# A nanobody against an acyl carrier protein

The target is an acyl carrier protein from Gammaproteobacteria.

Target sequence: MNDTTIIEQPTIEEIQTETKKLLAKRLSITESEVDLNKTFTGYGLDSIDAITLIGDLEDQYDIELPSTLLWDFNNINEMAEYVANNFKDLTL

Starting nanobody, numbered sequentially along the chain: QVQLQESGGGLVQPGGSLRLSCAASGSLSNVIFLGWYRQAPGKQRELVAAIIGDDIIEYADSVKGRFTISRDNAKNTVYLQMNSLKPEDTAVYYCTAIWKSDRPFYWGQGTQVTVSS

Modelled complex:
Amino acid sequence: MNDTTIIEQPTIEEIQTETKKLLAKRLSITESEVDLNKTFTGYGLDSIDAITLIGDLEDQYDIELPSTLLWDFNNINEMAEYVANNFKDLTL
Amino acid sequence: QVQLQESGGGLVQPGGSLRLSCAASGSLSNVIFLGWYRQAPGKQRELVAAIIGDDIIEYADSVKGRFTISRDNAKNTVYLQMNSLKPEDTAVYYCTAIWKSDRPFYWGQGTQVTVSS
């Protein structure tokens, strides 16, 4: 039985989905209320919450993200594209 | 264990200035968040100013143009220069920091700032 799993690079869609979950949890809203194109500032996310969400994503994918990730990108779509396209370079 | 110690609070008249200091017992070179929060009696703690990563600086709208956050890594110290102080700025001011390697928030004990005639 082959129990070795190679974690594949996540797709943009997978990252969008995980980020929606994390953001909805922090805002106490449902995932369906998260709009992938709405700006992070439009949600009123506190700076500490933003840092914590970035840390949650790092833990989810075992990667190192810029501490400024949610300031560097306007919305989930742009952020997810960056993370997916640069995933190999972000791995620890 | 990192300790944060605020100083520089006090009583000042409206329009006056104060400079708060926060000395860290460890190096600030790997910090990912450095900030000042404040809490007035009966209110929730609110962000005043923060340095995120190396170069993003945020201010609460109520203090923009009046307060300046800065840091001196050689002295492991972060500062808050507060100018044009108003009675609404009266609060206990807390220094906080987050290191990449040790993600729990570290908080100081606070320093009282009172702006009154």

All structures and effects described here are computed, by comparing predicted interfaces, and none is measured.

## The binder's CDR1 and CDR2

The first design, binder Phe33 to Glu, is predicted to bind far more weakly than the starting nanobody, our initial reference. Phe33 rests against the target's Ser47 and Ile48, whereas with Glu the complex has no reliable predicted arrangement. A charge is likely costly beside this nonpolar surface.

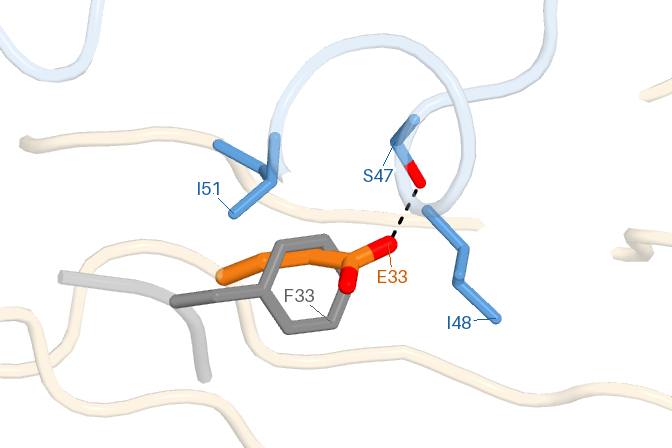
Phe33 to Glu near target Ser47, Ile48 and Ile51, with the old side chain gray, the new one orange and target residues blue. Each close-up shows one of several predicted models, with close polar atoms joined by dashes; the discussion ignores those that don't recur across predictions.

Consider Ile56 to Met, in CDR2. Predicted affinity rises, and this design becomes the reference. Both side chains touch the target's Thr68 and Trp71, but flexible Met may let the binder settle differently. Its Phe33 now reaches target Ile51 and its Tyr37 leans against target Asp46, although its Glu58 loses a hydrogen bond to target Trp71.

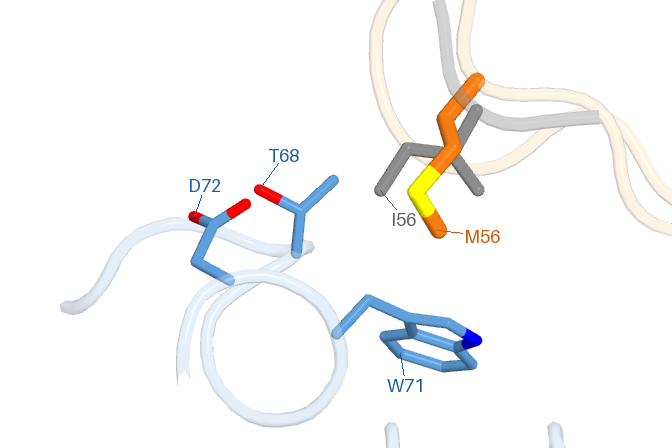
Ile56 to Met, with target Thr68, Trp71 and Asp72.

Versus the reference, the Phe33 to Leu design is predicted to be the weaker binder. Leu still meets the target's Ser47, Ile48 and Ile51, and binder Glu58 regains its bond to target Trp71. The contacts do not explain the decline, and Phe stays.

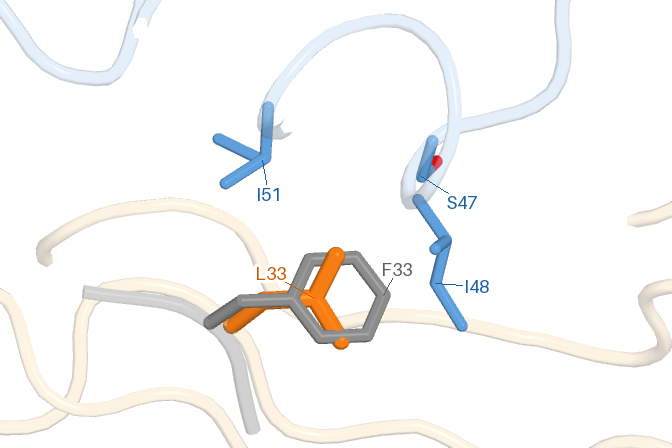
Phe33 to Leu, with target Ser47, Ile48 and Ile51.

Changing the binder's Glu58 to Val seems not to matter for predicted binding, so it is not kept. Val gives up the hydrogen bond to target Ser47 and only grazes that residue and Trp71, while binder Ile52 picks up target Thr68. The bond appears dispensable.

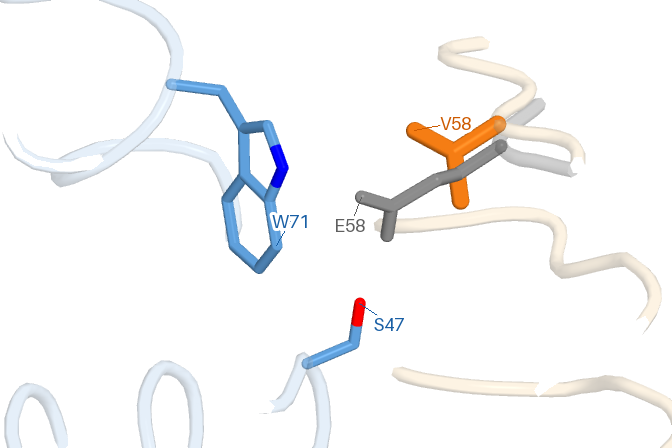
Binder Glu58 to Val, with target Ser47 and Trp71.

The Ile32 to Thr design, in CDR1, is expected to bind on par with the reference, which stands. Ile lies against the target's Ile51 and Ser67, while Thr hydrogen-bonds to Ser67 instead. The polar gain may offset the lost packing.

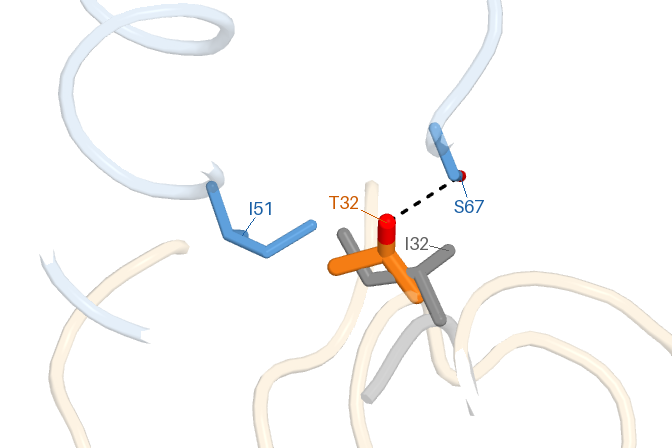
Ile32 to Thr, with target Ile51 and Ser67.

## CDR3 and the neighboring loops

Take Phe105 to Val, in CDR3. Modelled affinity goes up, making this the new reference. Both residues touch the target's Ile48, so no new contact accounts for the gain. A compact side chain may simply fit there more easily than a ring.

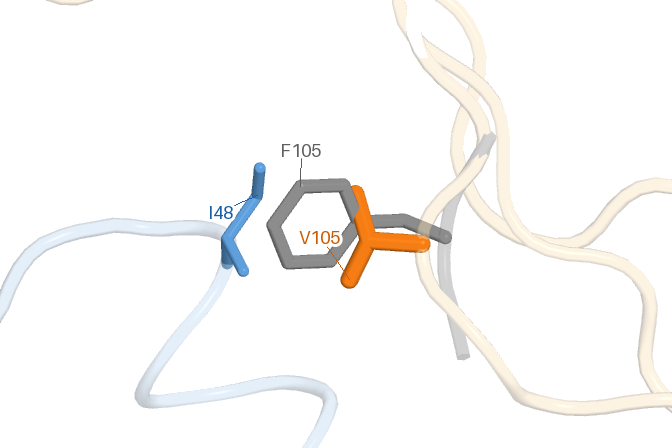
Phe105 to Val, with target Ile48.

Against this reference, Lys100 to Arg is predicted to give an equally good binder, and is not adopted. Lys forms a salt bridge with target Glu58 and touches Glu64. Arg bridges both glutamates and hydrogen-bonds to target Ser67, but binder Arg103 loses its packing against target Gly55. Extra polar contacts need not bring a net gain.

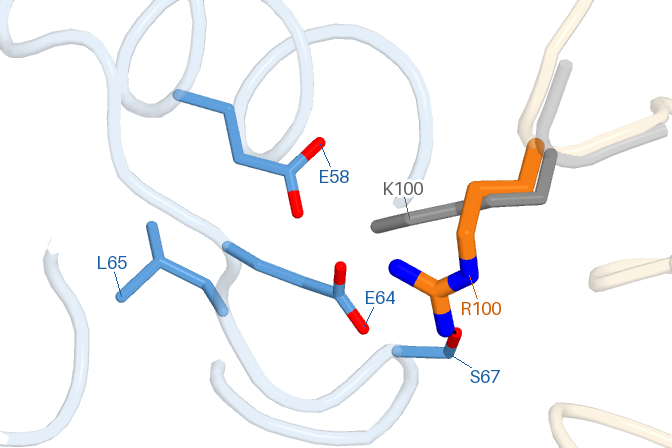
Lys100 to Arg, with target Glu58, Glu64, Leu65 and Ser67.

Thr96 to Met, at the base of CDR3, seems to hurt predicted binding badly. Thr only brushes the target's Ile48, and Met makes fuller contact, but the binder's framework Tyr37 loses both its hydrogen bond and its packing with target Asp46. The longer side chain probably crowds this pairing, so Thr remains.

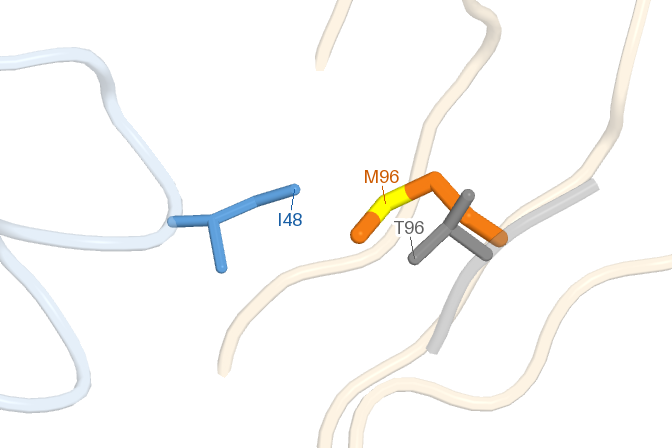
Thr96 to Met, with target Ile48.

A design combining Phe33 to Tyr, Ile52 to Leu, Lys100 to Arg and Arg103 to Tyr is expected to bind far more weakly than the reference. Tyr33 gains a hydrogen bond to target Ser47 as binder Glu58 loses its own, and Leu52 adds contact with target Ile51. Arg100 bridges target Glu58 and Glu64. Tyr103 touches the target helix and hydrogen-bonds to its Glu58, but forfeits the arginine's salt bridges to target Glu58 and Asp59. Losing that charge is a plausible cost, though no single mutation can be blamed, and none is kept.

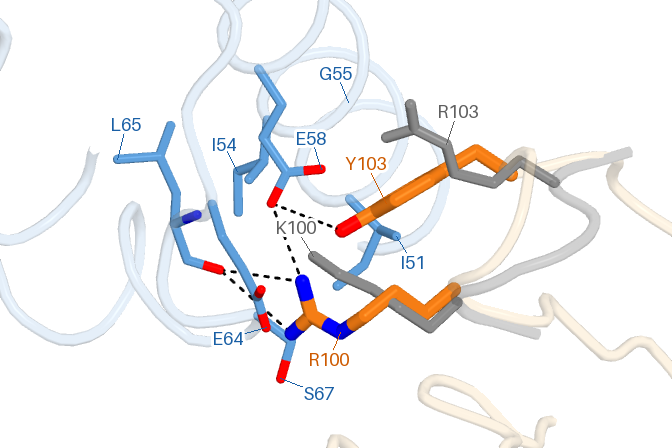
Arg103 to Tyr and Lys100 to Arg, with target Ile51, Gly55, Glu58 and Glu64.

## CDR2 facing the target's Ser47 and Trp71

Consider the binder's Glu58 to Trp. Predicted affinity falls relative to the reference. The hydrogen bond to target Ser47 disappears, and Trp finds no lasting contact. Since Val sheds the same bond harmlessly, bulk is the likelier problem.

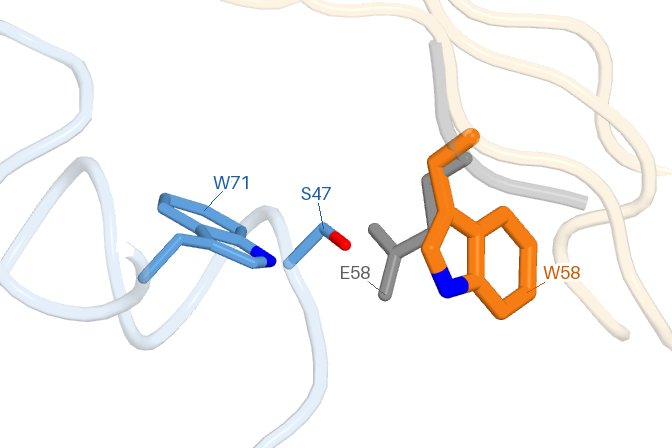
Binder Glu58 to Trp, with target Ser47 and Trp71.

Versus the reference, the Ile52 to Met design is predicted to be a much weaker binder. Both side chains touch the target's Trp71, leaving the size of the drop unexplained. The swap favored at binder position 56 does not transfer, perhaps because this site needs the stiffer, branched shape of Ile.

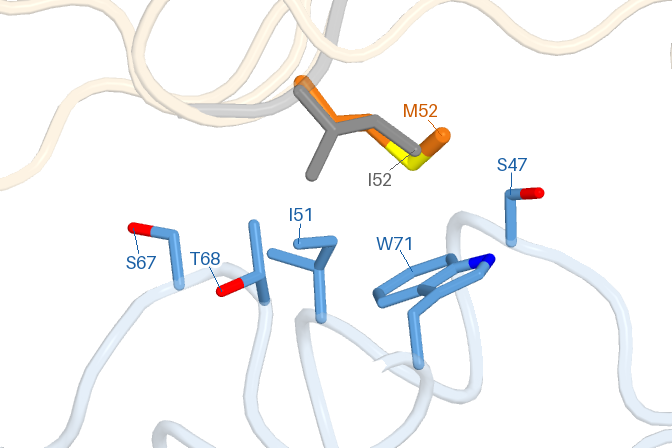
Ile52 to Met, with target Ser67, Thr68 and Trp71.

## Across all three loops

Together, Ile32 to Arg, Phe33 to Leu, Glu58 to Val and Lys100 to Arg seem to help predicted binding, and all four enter the reference. Arg32 keeps the contacts with target Ile51 and Ser67, adding a salt bridge to target Glu58 and hydrogen bonds to Ser67 and the Leu65 backbone. Arg100 makes the same polar links and also bridges target Glu64. Leu33 retains its partners, Val58 trades the target's Ser47 for its Trp71, and binder Ile52 gains target Ser67.

On earlier references, Leu33 alone was unfavorable, while Val58 and Arg100 were each neutral. It is tempting to credit Arg32, whose charge suits this acidic patch, but it is never tested alone and the mutations may depend on each other.

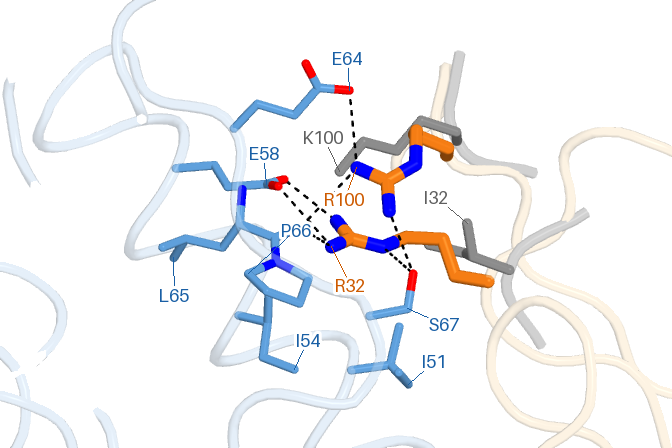
Ile32 to Arg and Lys100 to Arg, with target Ile51, Glu58, Glu64, Leu65 and Ser67.

The design with Leu33 to Lys, Ile52 to Phe, Arg100 to Lys and Arg103 to Lys is expected to bind far more weakly than this reference, which stands. No dependable complex emerges, so new contacts cannot be read. Lys33 puts a charge where Leu met target Ile48 and Ile51, echoing Glu33. However, Phe52 could crowd target Trp71, and the other lysines offer fewer hydrogen-bond donors than the arginines they replace. These causes cannot be separated.

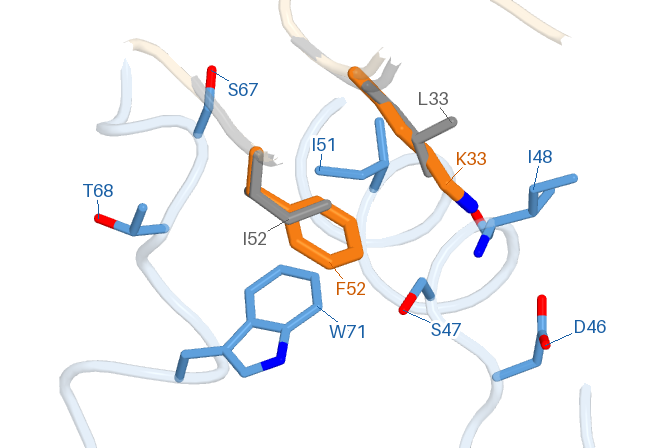
Ile52 to Phe and Leu33 to Lys, laid onto the earlier design's pose, with target Ile48, Ile51 and Trp71.

## Around the CDR2 turn and the target's Ile48

Take the binder's Asp54 to Glu, in CDR2. Predicted affinity is neither raised nor lowered, and Asp stays. Neither residue holds a steady contact with the target, so the extra length has little to act on.

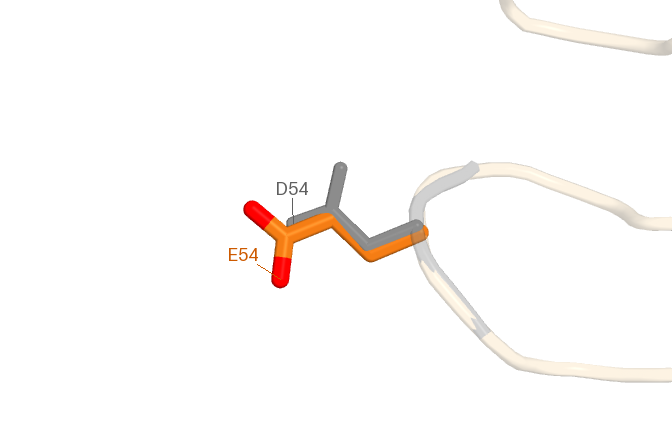
Asp54 to Glu, with no target residue close enough to draw.

Compared with the reference, Gly53 to His is predicted to give the weaker binder. Each only skims target Ser67, but with His, binder Ile52 loses target Thr68 and Arg100 loses its salt bridge to target Glu58. Adding a side chain may shift the loop and disturb its neighbors.

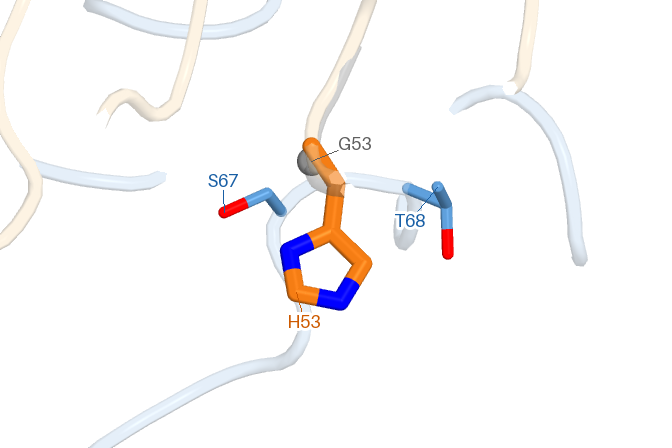
Gly53 to His, with target Ser67 and Thr68.

Val105 to Pro seems to make no difference to modelled binding, and Val is retained. Both touch the target's Ile48, consistent with a compact nonpolar residue being sufficient here.

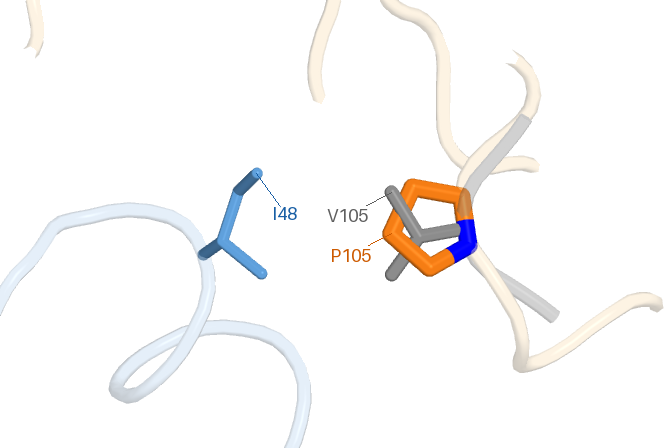
Val105 to Pro, with target Ile48.

The Ile52 to Leu design is predicted to bind more weakly than the reference. Ile spans the target's Ser67, Thr68 and Trp71, whereas Leu keeps only Trp71, and binder Val58 loses its contact with that ring. Leu is the same size but branches farther from the backbone, so, as with Met, shape seems to matter.

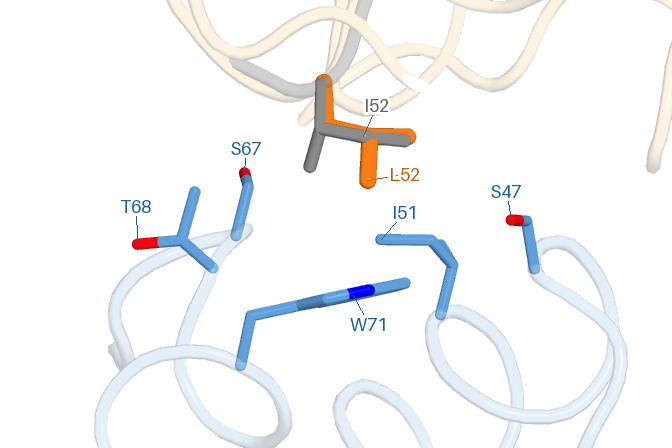
Ile52 to Leu, with target Ser67, Thr68 and Trp71.

## What this target wants from a binder

The best design carries Ile32 to Arg, Phe33 to Leu, Ile56 to Met, Glu58 to Val, Lys100 to Arg and Phe105 to Val. Its interface is confidently modelled, and it is predicted to bind far better than the start.

Final sequence: QVQLQESGGGLVQPGGSLRLSCAASGSLSNVRLLGWYRQAPGKQRELVAAIIGDDMIVYADSVKGRFTISRDNAKNTVYLQMNSLKPEDTAVYYCTAIWRSDRPVYWGQGTQVTVSS

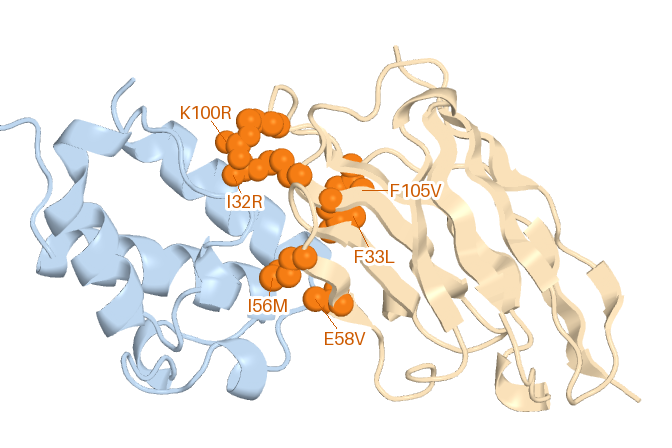
The final complex, with the target pale blue, the binder pale orange and side chains that differ from the start as orange spheres.

The predictions favor nonpolar cover around the target's Ile48 and Ile51, supplied by binder Leu33, Ile98 and Trp107, with a compact Val or Pro at 105. Thr96 leaves binder Tyr37 free to hydrogen-bond to target Asp46. Around the target's Thr68 and Trp71, they favor Ile specifically at binder position 52 and Met at 56, with Val acceptable at 58.

Along the target's acidic stretch, the favored design uses arginines. Binder Arg32 and Arg100 engage target Glu58, Ser67 and the Leu65 backbone, Arg100 also reaches Glu64, and Arg103 pairs with target Asp56 and Asp59. Support for these comes from combined mutations, so their individual worth is uncertain.

The predictions argue against charge at binder position 33, replacing Ile52, and bulky residues at 53, 58 or 96, especially where a change costs a neighbor its contact with the target.